Target, a Hint domain-containing protein from Hyphomicrobiales: MHAIDLAPHCNACAATFDSERSAGCVNIWGNSFPAEDVPFGRPIIVGGVTYQLVAKQPGTPDHVEALGQRIDIGVVAVGRALGVLGFGELGPQTLMLRLTDRFGAVVGVRAQLPNWLLPREAPASTATWRASHLHYVGDYELDHLCPAMFSARVPLPAPFSPVTLTIQPNPLAHVMAVTMLQNGGGYV

Starting design, a 65-residue minibinder: MSADEQFEQILREAAPLEEPLLIRGLREAYARNSRLARETGDADAPIKYLREMLEKVQREKAASQ

Folding the sequences together gives this model.
Amino acid sequence: MHAIDLAPHCNACAATFDSERSAGCVNIWGNSFPAEDVPFGRPIIVGGVTYQLVAKQPGTPDHVEALGQRIDIGVVAVGRALGVLGFGELGPQTLMLRLTDRFGAVVGVRAQLPNWLLPREAPASTATWRASHLHYVGDYELDHLCPAMFSARVPLPAPFSPVTLTIQPNPLAHVMAVTMLQNGGGYV
Amino acid sequence: MSADEQFEQILREAAPLEEPLLIRGLREAYARNSRLARETGDADAPIKYLREMLEKVQREKAASQ
Repeated sequence: MHAIDLAPHCNACAATFDSERSAGCVNIWGNSFPAEDVPFGRPIIVGGVTYQLVAKQPGTPDHVEALGQRIDIGVVAVGRALGVLGFGELGPQTLMLRLTDRFGAVVGVRAQLPNWLLPREAPASTATWRASHLHYVGDYELDHLCPAMFSARVPLPAPFSPVTLTIQPNPLAHVMAVTMLQNGGGYV
Repeated sequence: MSADEQFEQILREAAPLEEPLLIRGLREAYARNSRLARETGDADAPIKYLREMLEKVQREKAASQ
């Protein structure tokens, strides 16, 4: 597995620390993940894929809103799938991704990212990382919701050696990490 | 200019980017955020959000050229 370095491309905050939760920034209502609970700067395993989360300080960007970013993969290796850790805002979202090799050949794939806000009672899933609570402004009426990130495993149509990943624009799609899988991964 | 007219202008400004998921996302964001904005009384927030998002996309495209 190879974790693609998103840090230079992070452009938005999905998480806030307790000391600054009123600065919430996933949506226009000030909702966010609790930053103390998210394992920023560390690897995590979700849906059988290892992801590297970027480092986080108060107010610093921690993820990629999909705006058309062109990202250097940083290695020359054969990829068979992408793992995408992310979420949709305002419902499930489609994320379009393009992989470009050193000769300019392009492979397009898509990931489906479920809505980030889950009922507190939602069943556990190994393909989901879920916080214990939501940061929001105002009163406690949102205590029944927990924010989550989802692991989407996206097979490539054939083995491919990309050098660039392009995250095509969808302003409601949010990408926390991307991992290139050099084996096709398991079934399921 | 009304919010709906400002939204249509945003879509016209986004069209040359030829990004269908951007257009879909802007429409979904406007529709849902406008409903919630009417309920909360913050009528300008949906348009402000869409303009910021479009500007971010335009800057990203420019930086990639």

The binder laid its second and third helices across a site made largely of target loops. Ile28, Trp29, Leu67, Leu90, Pro169, Pro171 and Leu172 of the target offered nonpolar surface, and its strands contributed Glu65, Gln93, Thr94 and Met96. All structures and binding outcomes here were predicted by computer, not measured.

## Round 1: Leu21Trp

Binder Leu21, in helix 2, rested against target Thr94 and Met96. Tryptophan there made a poorer predicted binder, with no reliable placement on the target. The indole was perhaps too bulky for this strand surface, and the starting design remained the template, the best design so far.

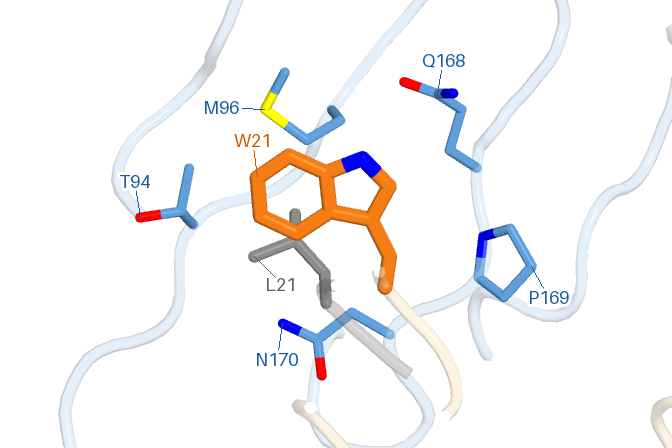
Leu21Trp, with the old side chain gray, the new one orange and target residues, including Thr94 and Met96, blue. Throughout, dashed lines are the polar contacts of just the one model drawn; some don't hold up in repeat predictions, and the text doesn't count them.

## Round 2: Arg32Tyr

Further along helix 2, Arg32 lay against target Leu90. Computed binding held about level with tyrosine, so the template stayed. The ring touched target Leu90 and Gly91, while the binder shifted, gaining a hydrogen bond to the target's Val26 backbone and losing those to Pro169 and Gln93. Gains and losses may have cancelled.

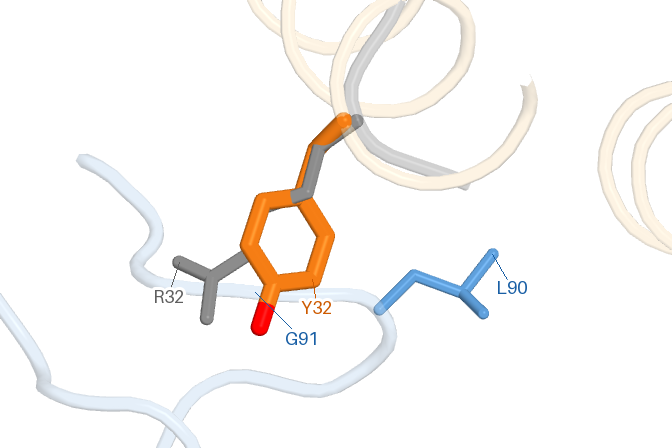
Arg32Tyr beside target Leu90 and Gly91, with the old binder superposed on the new pose.

## Round 3: Leu26Met

Leu26 of helix 2 only grazed target Pro171. With methionine, computed binding went down and the docking became uncertain. So slight a contact hardly explains this; leucine may have supported the binder's own packing.

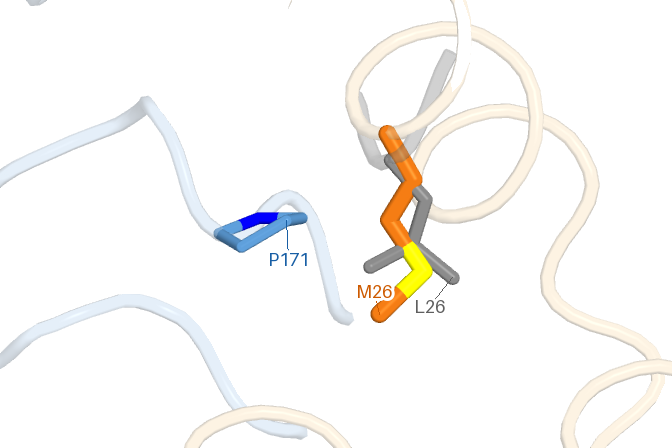
Leu26Met near target Pro171, overlaid on the earlier pose.

## Round 4: Lys56Val

In helix 3, Lys56 formed a salt bridge with target Glu65 and leaned on target Leu67. The valine variant was a poorer predicted binder and lacked a dependable pose. Losing the charge pair was the likely cost.

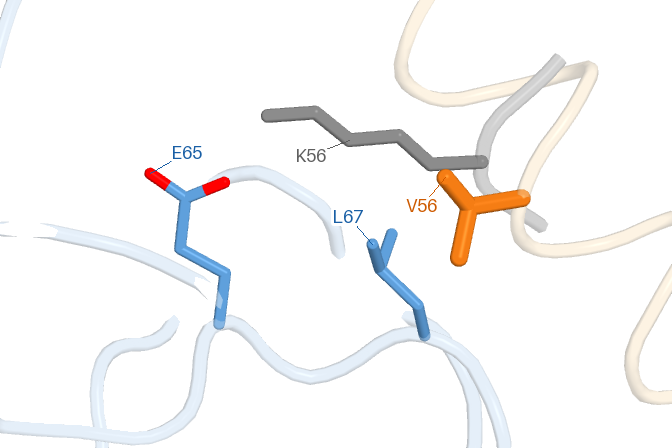
Lys56Val with target Glu65 and Leu67.

## Round 5: Glu19Asn

Glu19, in the binder loop before helix 2, sat against target Pro169. Computed binding fell sharply with asparagine, and no convincing complex emerged. Glutamate's reach or charge may have mattered, though the proline contact alone did not reveal which.

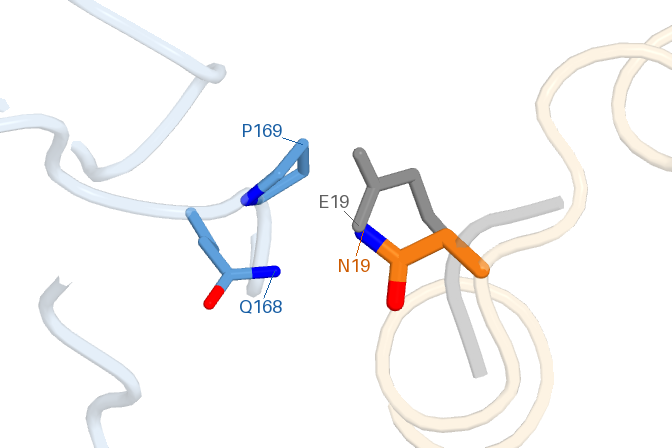
Glu19Asn near target Gln168 and Pro169, superposed on the earlier pose.

## Round 6: Glu60Ile

Late in helix 3, Glu60 ran alongside target Leu67, Gly68 and Gln69. Isoleucine gave a much poorer predicted binder that could not be placed reliably. Despite the neighbouring leucine, this probably exposed edge seemed to suit a flexible, polar side chain.

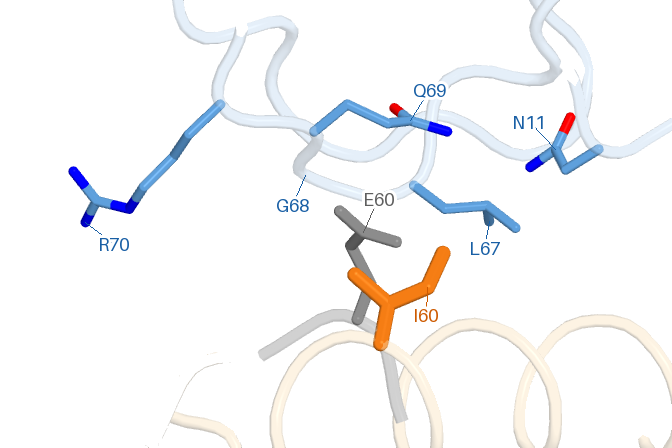
Glu60Ile with target Leu67, Gly68, Gln69 and Arg70.

## Round 7: Glu60Leu

The same binder glutamate, beside target Leu67 to Gln69, next became leucine. Computed binding again dropped steeply, leaving the pose unresolved. Leucine sits well in helices, so the two results pointed to lost charge or polarity more than to isoleucine's branching near the backbone.

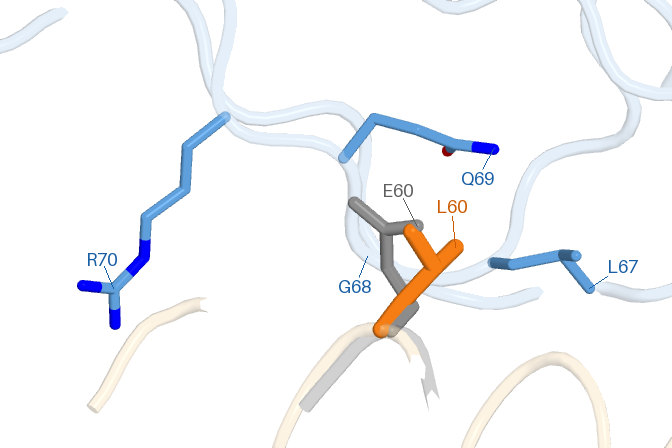
Glu60Leu along target Leu67 to Arg70, overlaid on the earlier pose.

## Round 8: Leu21Glu

This mutation put an acid where binder Leu21 met target Thr94 and Met96. Computed binding went up, and the variant became the template.

Glu21 kept the Met96 contact as the binder shifted. Binder Ala29 and Asn33 settled on target Leu90, and binder Arg32 moved over to target Gly91, although the hydrogen bonds to target Pro169 and Gln93 were lost. The target's nearby Arg110 may have favored a negative charge, but no salt bridge appeared in this structure.

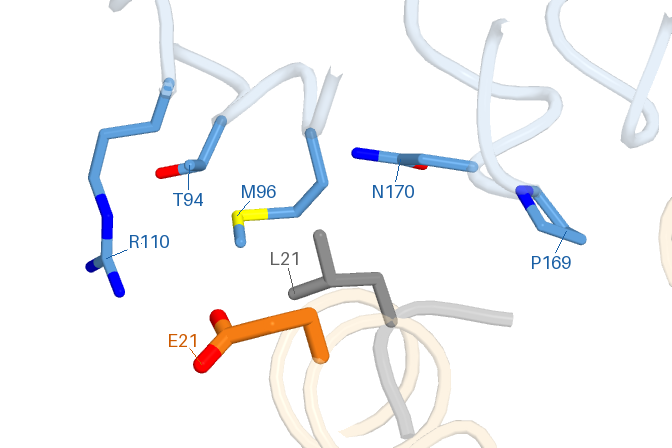
Leu21Glu with target Thr94, Met96 and Arg110.

## Round 9: Met53Ala

In the new template, Met53 of helix 3 covered target Pro171 and Leu172. Trimming it to alanine produced a poorer predicted binder. Ala53 still reached Pro171 but not Leu172, and binder Tyr49 switched its hydrogen bond from the target's Val26 backbone to Glu89. Reduced nonpolar packing probably accounted for the decline.

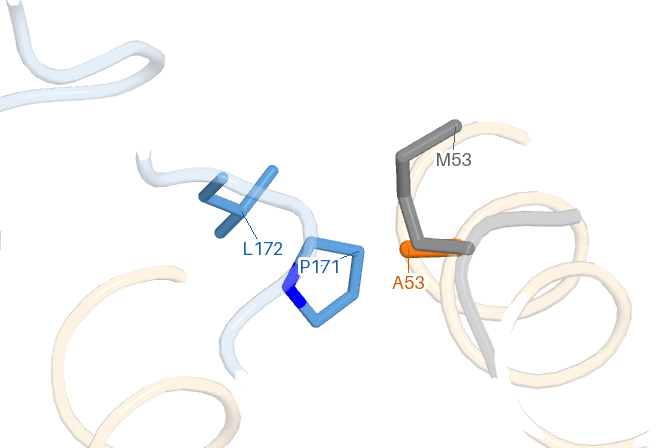
Met53Ala facing target Pro171 and Leu172.

## Round 10: Lys56Pro

Binder Lys56 still paired with target Glu65 and touched target Leu67. With proline, computed binding went far down and no credible pose remained. Like valine, proline removed the charge, and it probably also distorted helix 3, having no backbone NH to donate a hydrogen bond.

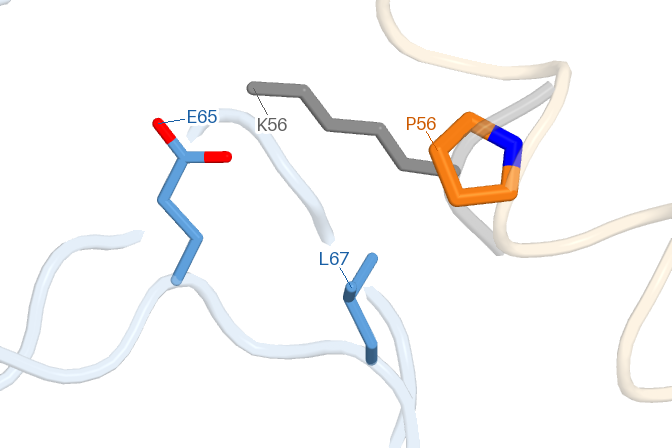
Lys56Pro beside target Glu65 and Leu67.

## Round 11: Ala29Gly

Ala29 of helix 2 set its methyl group against target Leu90. The glycine variant was a far poorer predicted binder, its position on the target uncertain. Removing the methyl likely cost both a close contact and some helix stability.

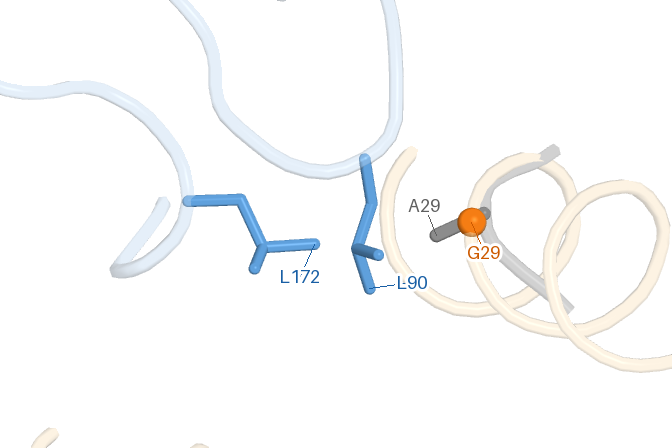
Ala29Gly near target Leu90 and Leu172, superposed on the earlier pose.

## Round 12: Val57Ala

Val57 of helix 3 nestled against target Pro169 and Pro171. Alanine sent computed binding sharply down, without a trustworthy complex. Since alanine favors helices, the likelier problem was a side chain too small to span the prolines.

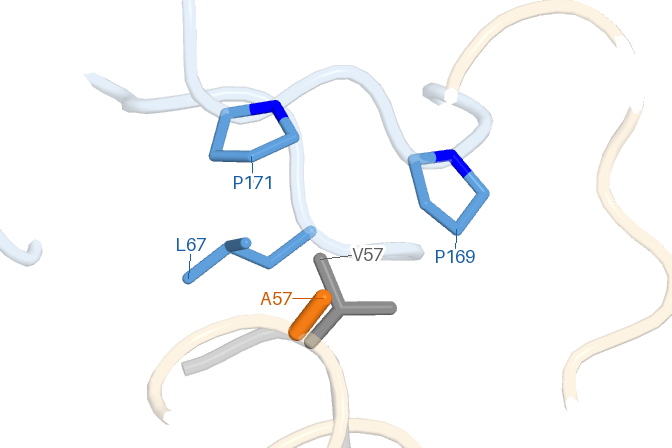
Val57Ala with target Leu67, Pro169 and Pro171.

## Round 13: Glu28Thr

Glu28 of helix 2 had originally hydrogen-bonded to target Gln93, but had no consistent partner in the current template. Threonine made a better predicted binder and was carried forward.

Thr28 touched target Leu172, and the binder moved again. Its Glu19 hydrogen-bonded to target Gln168, its Glu21 reached target Thr94, and its Leu22 regained the backbone hydrogen bond to target Pro169, while contacts with target Leu90 and Gly91 were given up. A shorter, neutral side chain may have let helix 2 seat more comfortably.

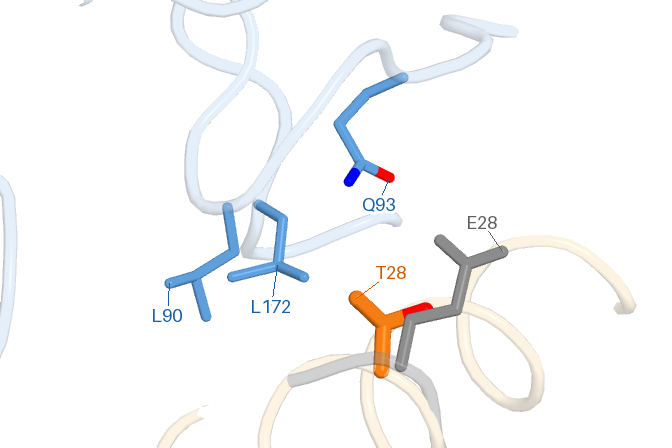
Glu28Thr among target Leu90, Gln93 and Leu172, with the old binder superposed on the new pose.

## Round 14: Pro46Leu

Pro46, in helix 3, made no persistent contact with the target. Computed binding rose greatly with leucine, which joined the template.

Leu46 only brushed target Ile28 and Leu90. Elsewhere, binder Glu21 gained a salt bridge with target Arg110, though binder Arg24 also came near that like charge, and binder Ala29 returned to Leu90. The hydrogen bond to target Gln168 and the contact between binder Thr28 and target Leu172 disappeared. The benefit was plausibly indirect, with the removal of proline steadying helix 3 or improving its packing.

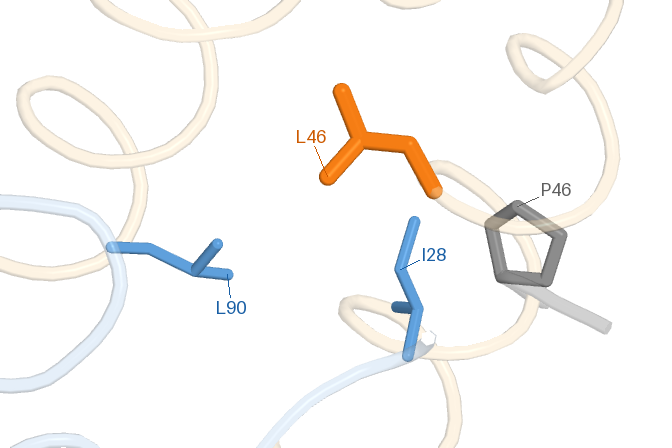
Pro46Leu near target Ile28 and Leu90.

## Round 15: Leu50Arg

Leu50 of helix 3 made only glancing contact with target Leu90 and Leu172. Arginine yielded a much poorer predicted binder with no well-defined pose, and was not kept. A long, charged side chain probably disrupted nonpolar packing where the binder's core met the interface.

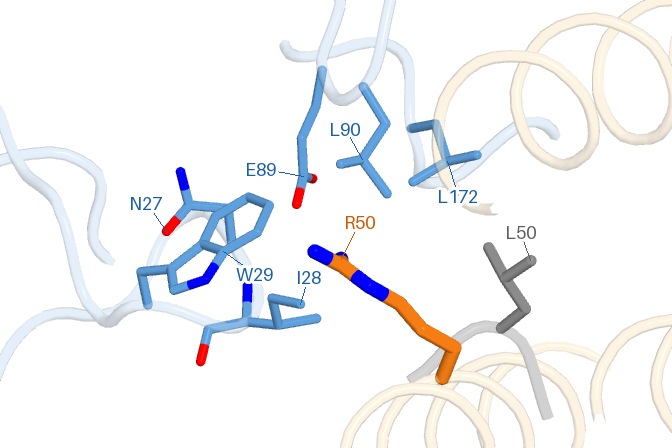
Leu50Arg near target Ile28, Glu89, Leu90 and Leu172, overlaid on the earlier pose.

## The resulting design

The best design carried Leu21Glu+Glu28Thr+Pro46Leu and was a far better predicted binder than the start, with a confidently modelled interface.

Its sequence: MSADEQFEQILREAAPLEEPELIRGLRTAYARNSRLARETGDADALIKYLREMLEKVQREKAASQ

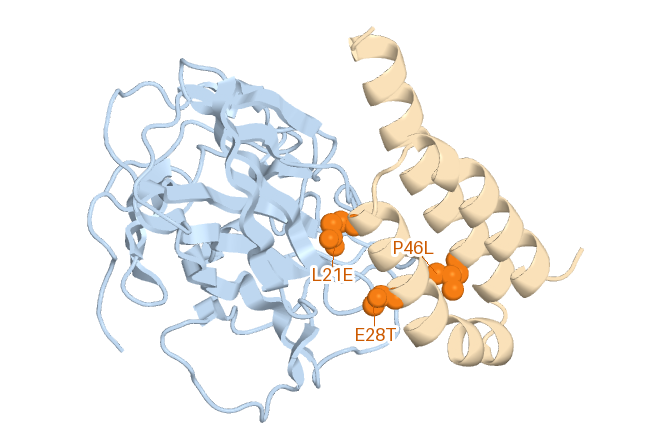
The whole final complex, with the target pale blue, the binder pale orange and the mutated side chains as orange spheres.

The predictions favored nonpolar cover for target Pro169, Pro171 and Leu172, supplied by binder Met53 and Val57, where alanine seemed too small. Against target Leu90, binder Ala29 was preferred to glycine. Binder Leu22 also met Pro171, binder Asn33 hydrogen-bonded to the Leu90 backbone, and binder Tyr49 hydrogen-bonded to target Val26 and Glu89, although these three binder positions were never varied.

Around that centre, the predictions favored charged binder residues: Glu21 opposite target Arg110, Lys56 opposite target Glu65, and glutamates at positions 19 and 60. They also preferred a small, neutral threonine at binder position 28 and leucines at 26, 46 and 50, even though those leucines scarcely reached the target. They argued against proline at 46 or 56, a bulky aromatic at 21, nonpolar replacements at 56 or 60, and arginine at 50.